An arginine on a loop of the target, a bacterial CN hydrolase domain-containing protein, offered both a charged side chain and an accessible backbone to a 79-residue minibinder. All structures and outcomes here were computed, and none was tested experimentally.

Target sequence: MRTTVCELPHLPALLDPAWAALCAHTHAEQSALVLLPEFAFVEPVWETLPPDPARWDAAVALSDAWQERLHELGADWVVSARPVTVDGRRLNEGFAWSRLGGYTPLRRKFHLPDEPGGWEAHWFERGDAAFPRFNAGALAFGLNICSELWALDTYGDYAALGGLQAILSPRATAAATTAKWLAVGTVAAARTGAYSLSSNRVDTAAGTYGGAGWVISPDGVLLARTSPAQPFCTVDLDLQAPAAAQATYPRYVFSSTSPQP

Starting binder: AEVLPKEDQKEFRRFAAELYRRKEEAYEREHGSPPPPDDVVFYYQDEDGEPAAPSAAATSPLYLSEDELLALFRERKAA

Computed backbone of the complex, before any changes:
């Protein structure tokens, strides 16, 4: 399954040419699935306090407008996380878009930062505490939104569910922390035997958002990483590799059906 | 790749869900048991109770590609 990870800016003057370049890349690569960054199209509202309802509503409206443009990627599937307001509740909603089935909400981010520069818990509410398995065509995946990569208990739960092929993680993370994020992505992959895929926001002016989308193999090997020179990467996922890896060290050690003679 | 209009997307989801349900039932009749867990079609609903786009693992005997599902949807609409 041809899967694209990326790094994207959000400022319109930068996003518009980056989006055109991403569309050209996904068409040339015949991408089946594109993973977009956390809040890909909108300002990172969580950087300041107090929460401003007008800025939130603008972020929701802008995200609604961009939903109508996802078809431009030419892919079968798009996965990301975006602002929504549902019954007066502000939420960070992980979603899939399908060229055939349209928009589907998957799960809403539960593990929210609450610190300077990352005031998510002040801006929106906790969503779904559960981490179920989802599908995008043949791809069975879990969705761990940004900080939720550090929810290490979910990896044991994914392994117990079985049949998981990928963990998708939209991010909004700082350049200075890229090494830590790659490390937790590697643990996610190696522990579960699933691919780890991530796409991140980028901000070259302030250095706040560091880009560095990745594809990590079921055995924890870095297969691709984005950079300013190569902001989009497409990897053809071997959908049989996760099952094979799940039967190997160290994954089998932690199985509830642990190896028997 | 072709994008279905929004009104057809909801109809497509209903069609795909019913198609996979019938394929699972046929499998159970033929084999005397439900498909193995790795071959199970994954169903979930959106928050409006509408079926999400279901699918099967690529190794499943129930597997259909996106283009195969679209072709079957078009055949049903043409009938």
């Amino acid at each position: 399954m041809r899967t694209t990870v990326c790094e994207l800016p959000h400022l319109p003057a930068l996003l518009d040419p980056a989006w055109a370049a991403l569309c050209a890349h996904t068409h040339a690569e015949q991408s089946a699935l594109v993973l977009l960054p956390e809040f890909a199209f909108v300002e990172p509202v969580w950087e300041t306090l107090p929460p401003d309802p007008a800025r939130w509503d603008a972020a929701v409206a802008l995200s609604d407008a961009w939903q109508e443009r996802l078809h431009e990627l030419g892919a079968d599937w798009v996965v990301s996380a975006r602002p929504v307001t549902v019954d007066g509740r502000r939420l960070n909603e992980g979603f899939a878009w399908s060229r055939l089935g349209g928009y589907t909400p998957l799960r809403r981010k539960f593990h929210l930062p609450d610190e300077p520069g990352g005031w998510e818990a002040h801006w929106f509410e906790r969503g779904d505490a559960a981490f179920p398995r989802f599908n995008a065509g043949a791809l069975a995946f879990g969705l761990n939104i940004c900080s939720e990569l550090w929810a290490l208990d979910t990896y044991g739960d994914y392994a117990a569910l079985g049949g998981l092929q990928a963990i998708l993680s939209p991010r909004a993370t700082a350049a200075a922390t890229t090494a830590k994020w790659l490390a937790v992505g590697t643990v996610a992959a190696a522990r579960t035997g699933a691919y780890s895929l991530s796409s991140n926001r980028v901000d070259t002016a302030a250095g706040t958002y560091g880009g560095a989308g990745w594809v990590i193999s079921p055995d924890g090997v870095l297969l691709a990483r984005t950079s300013p020179a190569q902001p989009f990467c497409t990897v053809d996922l071997d959908l049989q590799a996760p099952a094979a890896a799940q039967a190997t060290y160290p994954r089998y050690v932690f199985s509830s059906t642990s190896p028997q003679p | 790749a072709e994008v279905l209009p929004k009104e057809d997307q909801k109809e497509f989801r209903r069609f795909a869900a019913e198609l996979y349900r019938r394929k699972e039932e046929a499998y159970e009749r033929e084999h005397g048991s439900p498909p193995p867990p790795d071959d199970v079609v994954f169903y979930y609903q959106d928050e409006d109770g509408e079926p999400a786009a279901p699918s099967a693992a690529a190794t499943s005997p129930l597997y259909l590609s996106e283009d195969e599902l679209l072709a079957l949807f078009r055949e049903r609409k043409a009938a």

That arginine was Arg99. The binder's N-terminus hydrogen-bonded to it, and binder Asp67 paired with its charge. Each round changed the template, meaning the best binder so far.

## Round 1

Y44A trimmed a binder strand tyrosine that lay against target Thr104 and Leu106. The ranking was essentially unchanged, and the template stayed. Alanine only grazed Thr104, suggesting that the ring contributed little at this stage.

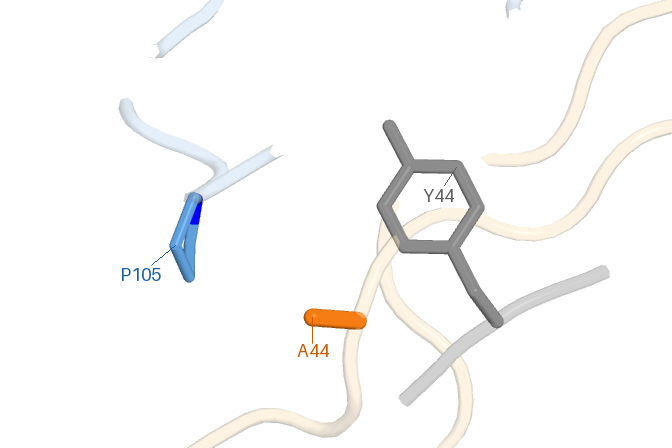
Y44A near target Pro105, with the old binder overlaid on the new pose (old side chain gray, new orange, target blue). Only one of the repeated predictions is pictured each time, with dashes for its possible hydrogen bonds; the text goes by what most predictions agree on, which may be fewer bonds.

## Round 2

F42T/P54L altered binder loops. Phe42 had rested on target Arg133 and Asn135, while Pro54 had no lasting contact. The modelled interface improved, and this became the template. Thr42 hydrogen-bonded to the Arg133 backbone and Asn135 and touched Phe134; Leu54 lay against Trp77 and Asn135. A hydroxyl on a polar strand and a leucine beside an aromatic ring both made chemical sense, but their contributions could not be separated.

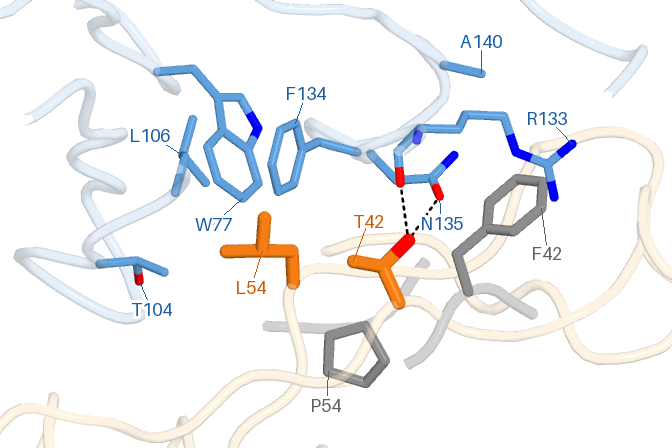
F42T/P54L with target Trp77, Arg133, Phe134 and Asn135.

## Round 3

In E2D/V3L/R13Q/Y44Q, the outgoing Glu2 had bonded through its backbone to target Arg99, Val3 had nestled against His71, Trp97 and Arg99, Arg13 had bonded to the Gly101 backbone, and Tyr44 had touched Thr104. The variant ranked far lower and was discarded. It could not be placed reliably on the target, perhaps because several anchors were disturbed together.

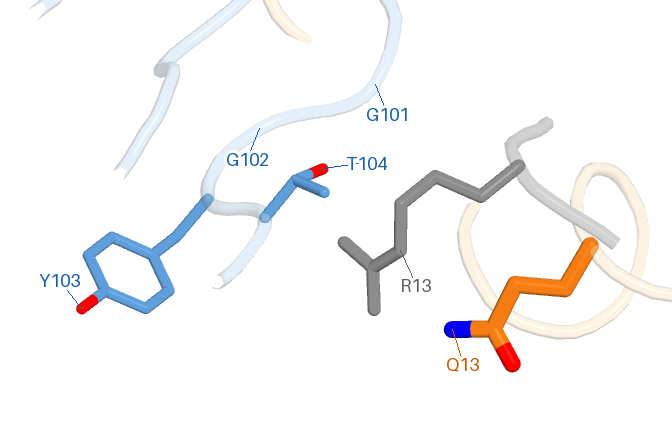
R13Q near target Gly101 and Gly102, with the variant overlaid on the earlier pose.

## Round 4

A1R/Q45K replaced Ala1, which touched target Arg99, and strand residue Gln45, which brushed Pro105. The calculation favored the pair, and both were kept. Arg1 formed a salt bridge with target Asp76, plausibly outweighing repulsion from nearby Arg99. Lys45 had no persistent partner, although neither replacement was tested alone.

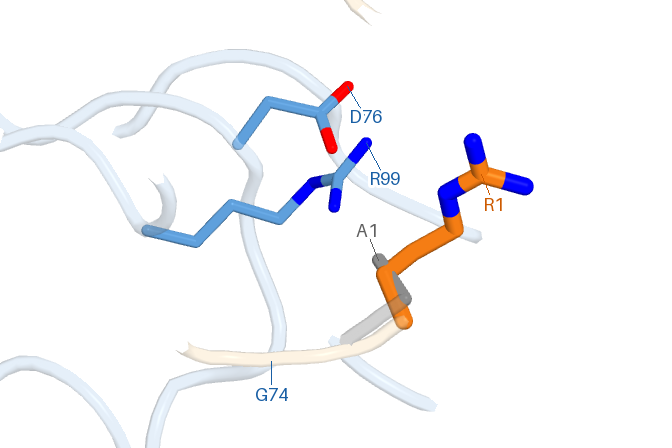
A1R with target Gly74, Asp76 and Arg99.

## Round 5

Y44I/L54N removed a tyrosine now hydrogen-bonded to target Thr104 and a leucine lying on Trp77 and Thr104. The result was a poorer predicted binder, so the template stood. Ile44 touched Thr104 and Phe134 but could not supply a side-chain hydrogen bond. Asn54 bonded to the Asn135 backbone, yet probably gave Trp77 less suitable cover. Either change could have been responsible.

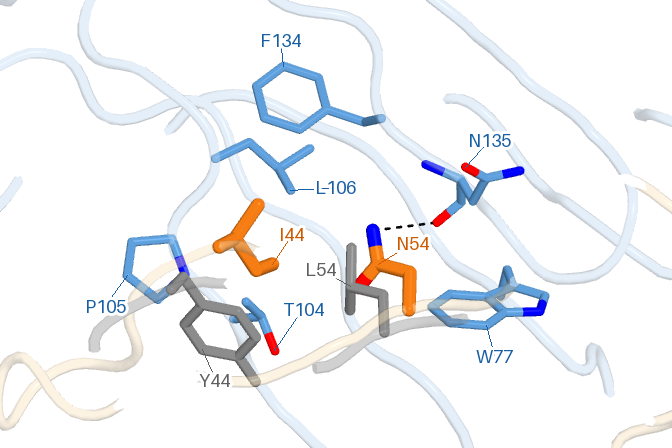
Y44I/L54N with target Trp77, Thr104, Phe134 and Asn135.

## Round 6

L19F enlarged a residue in the binder's first helix that had no steady partner on the target. It ranked higher and was carried forward. Phe19 also stayed clear of the target, while binder Arg13 moved its hydrogen bond from the Gly101 backbone to Ser98. Any benefit was presumably indirect, perhaps through the binder's own packing.

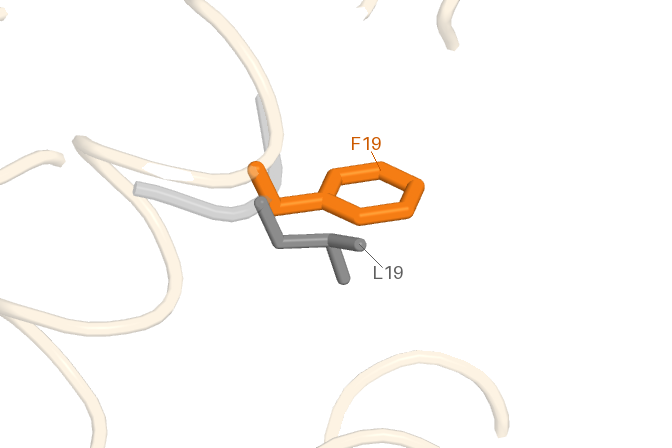
L19F, with no target residue near enough to draw.

## Round 7

Y44A was tried again, this time removing a tyrosine that both touched and hydrogen-bonded to target Thr104. The modelled interface deteriorated sharply, and tyrosine was retained. Alanine merely skimmed Thr104 and Pro105, and bonds from binder Gln9 to Arg99 and binder Asp38 to Arg133 disappeared. The contrast with round 1 suggested that the pose had come to depend on this side chain.

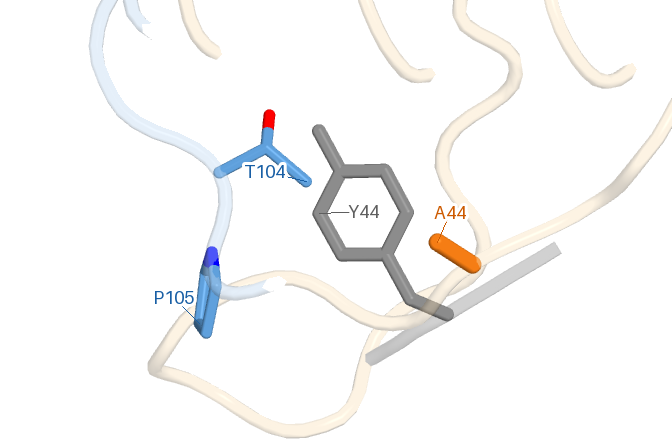
Y44A with target Thr104 and Pro105.

## Round 8

K6A/V40K exchanged a helix lysine paired with target Glu68 and a loop valine that grazed Arg133 and Asn135. The variant was inferior by the score and was dropped. Neither new residue held a contact. The lost salt bridge was a likely cost, and a lysine near positively charged Arg133 may have added another.

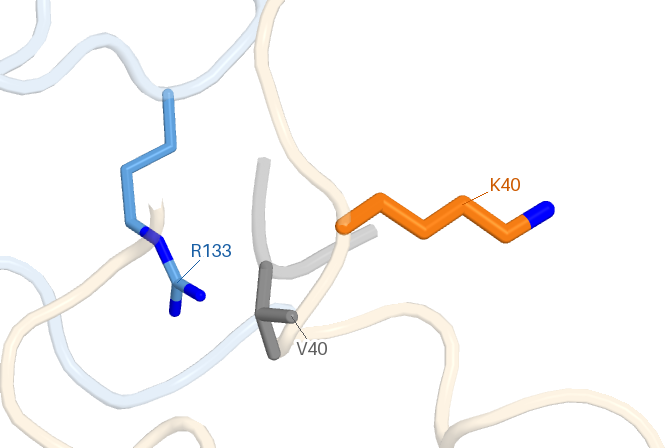
V40K with target Arg133.

## Round 9

E28A/A52V changed a helix glutamate and a strand alanine, neither then in regular contact with the target. The calculation disfavored it, leaving the template in place. Val52 just reached target Thr104, and hydrogen bonds shifted around Arg99 and Arg133, but the contacts offered no clear explanation.

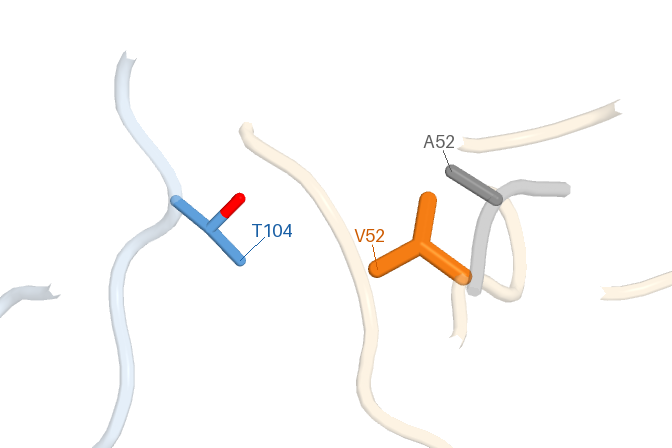
A52V with target Thr104.

## Round 10

L4F/E66F introduced aromatic rings. Leu4 had shared a backbone hydrogen bond with target Arg99 and leaned on Leu100; Glu66, in the second helix, had lain against Trp77. This was a much poorer predicted binder and was rejected. No dependable pose emerged, possibly because one or both rings crowded the Arg99 loop.

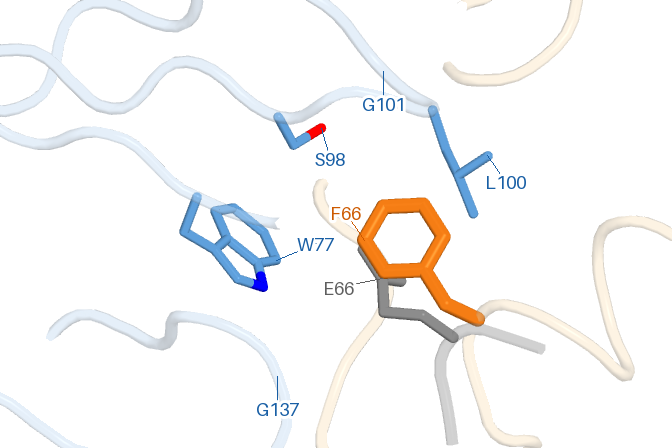
E66F with target Trp77, Ser98 and Leu100.

## Round 11

D38A/V40S/S55G/A57P reworked the binder's loops. Asp38 had bonded through its backbone to target Arg133, Val40 had grazed Arg133 and Asn135, Ser55 had bonded to Asn135 and Gly137, and Ala57 had brushed Asn135. The design was superior by the score and became the template.

Ala38 kept the backbone bond and touched target Gly162, while the backbones of Ser40 and binder Pro37 also bonded to Arg133. Gly55 and Pro57 made only light contact. The set may have let the loop wrap more closely around Arg133, though no single replacement could be credited.

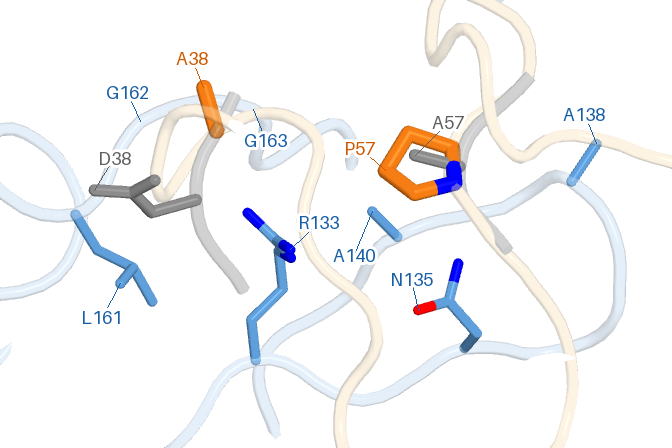
D38A/A57P near target Arg133, Asn135 and Gly162, with the old binder overlaid on the new pose.

## Round 12

D8E/P35V changed a helix aspartate and a loop proline, both without stable target contacts. The variant ranked lower and was set aside. The new residues found no partners either, and the backbone bond between binder Ala58 and target Ala138 was lost. Removing proline might have loosened its loop, but the cause remained unclear.

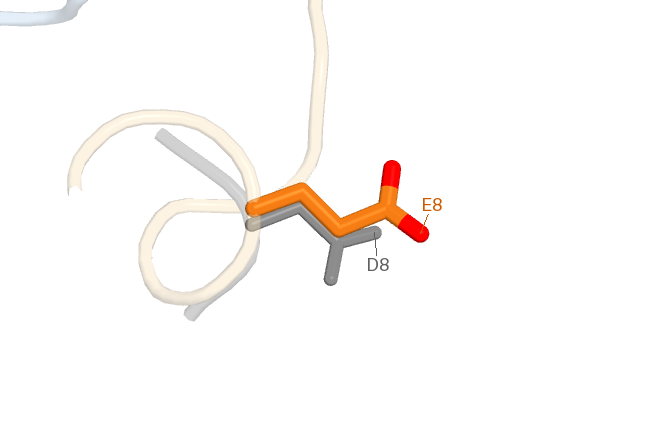
D8E, with no target residue within drawing range.

## Round 13

P37D/R76A replaced Pro37, whose backbone bonded to target Arg133, and binder Arg76, which had no regular partner. The ranking held about level, and the template was kept. Asp37 preserved the bond, as expected for an interaction made by the main chain.

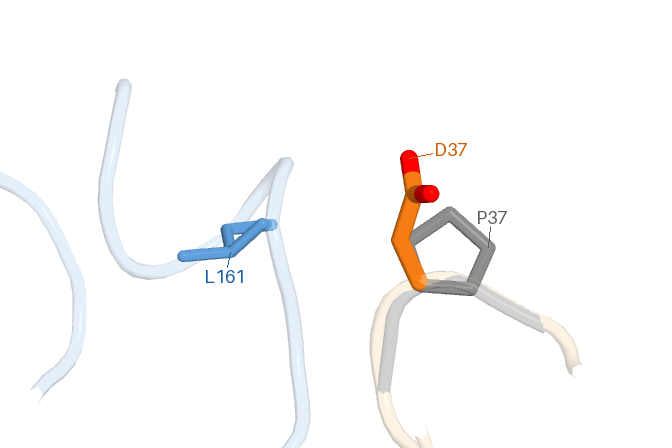
P37D with target Leu161.

## Round 14

A38P/Y44R changed the alanine beside target Arg133 and Gly162, and the tyrosine that now covered Thr104, Leu106 and Phe134 and bonded to the Asn135 backbone. The calculation rated it about equal, so neither replacement was adopted. Pro38 kept alanine's contacts. Arg44 lay on Thr104 and Phe134 and bonded to the Leu106 backbone, apparently reproducing tyrosine's combination of reach and a polar tip.

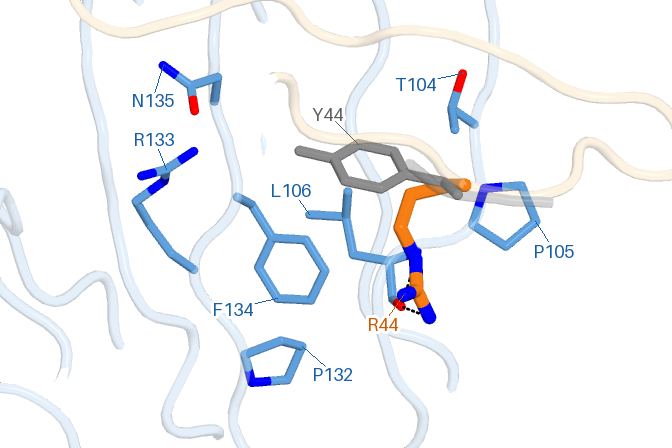
Y44R with target Thr104, Leu106, Phe134 and Asn135.

## Round 15

R1S/T42I/D67S/L70V replaced Arg1 and Asp67, salt-bridged to target Asp76 and Arg99 respectively, along with Thr42, bonded to the Arg133 backbone, and Leu70, resting on Leu100. The modelled interface deteriorated greatly, and the variant was abandoned. Both salt bridges and the threonine's bond vanished, although Ile42 and Val70 still touched the target. The N-terminus shifted, pulling binder Val3 away from His71 and Trp97. These combined losses probably explained the fall.

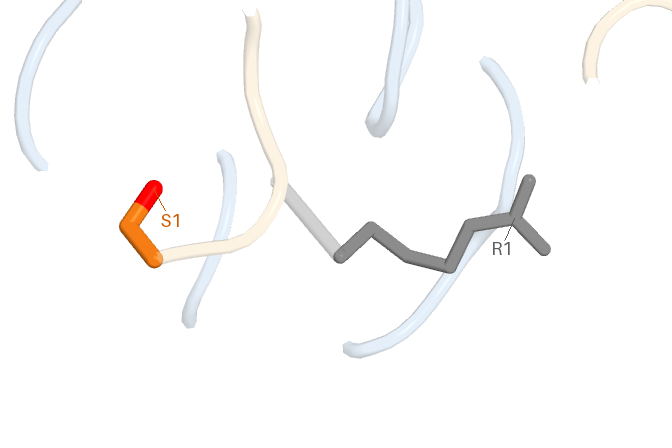
R1S, with the old binder overlaid on the new pose and no target residue close enough to show.

## What the predictions favored

The best design came from round 11 and carried A1R/L19F/D38A/V40S/F42T/Q45K/P54L/S55G/A57P. It ranked far above the start, with a confidently modelled interface.

Final binder: REVLPKEDQKEFRRFAAEFYRRKEEAYEREHGSPPPPADSVTYYKDEDGEPAALGAPATSPLYLSEDELLALFRERKAA

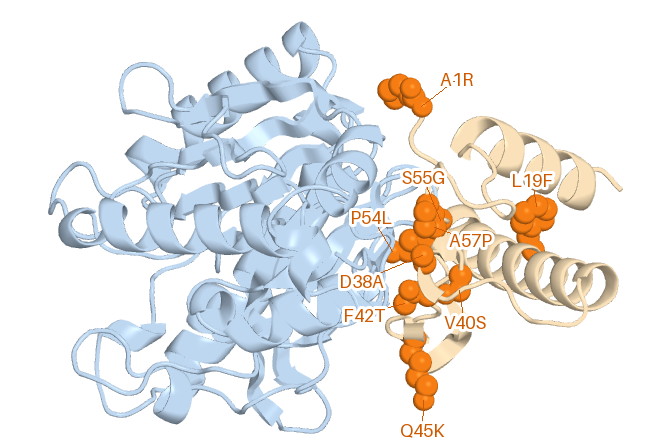
The final complex, with the target pale blue, the binder pale orange and side chains differing from the start as orange spheres.

Around target Arg99, the predictions favored backbone pairing by the binder's N-terminus and complementary charges: Arg1 for target Asp76, Lys6 for Glu68, and Asp67 for Arg99 itself. Binder Val3 supplied a compact nonpolar group against His71 and Trp97, while Leu4, Phe12 and Leu70 covered target Leu100.

Around target Arg133, they favored a loop offering backbone hydrogen bonds at binder positions 37, 38 and 40, followed by a small hydroxyl side chain at 42. Position 44 suited a long residue with a polar tip over target Thr104, and position 54 a leucine against Trp77.

The calculation disfavored alanine at 44 once the interface had developed. It also disfavored variants that removed salt bridges, put lysine at 40, or placed rings at 4 and 66, although those warnings came from combined replacements.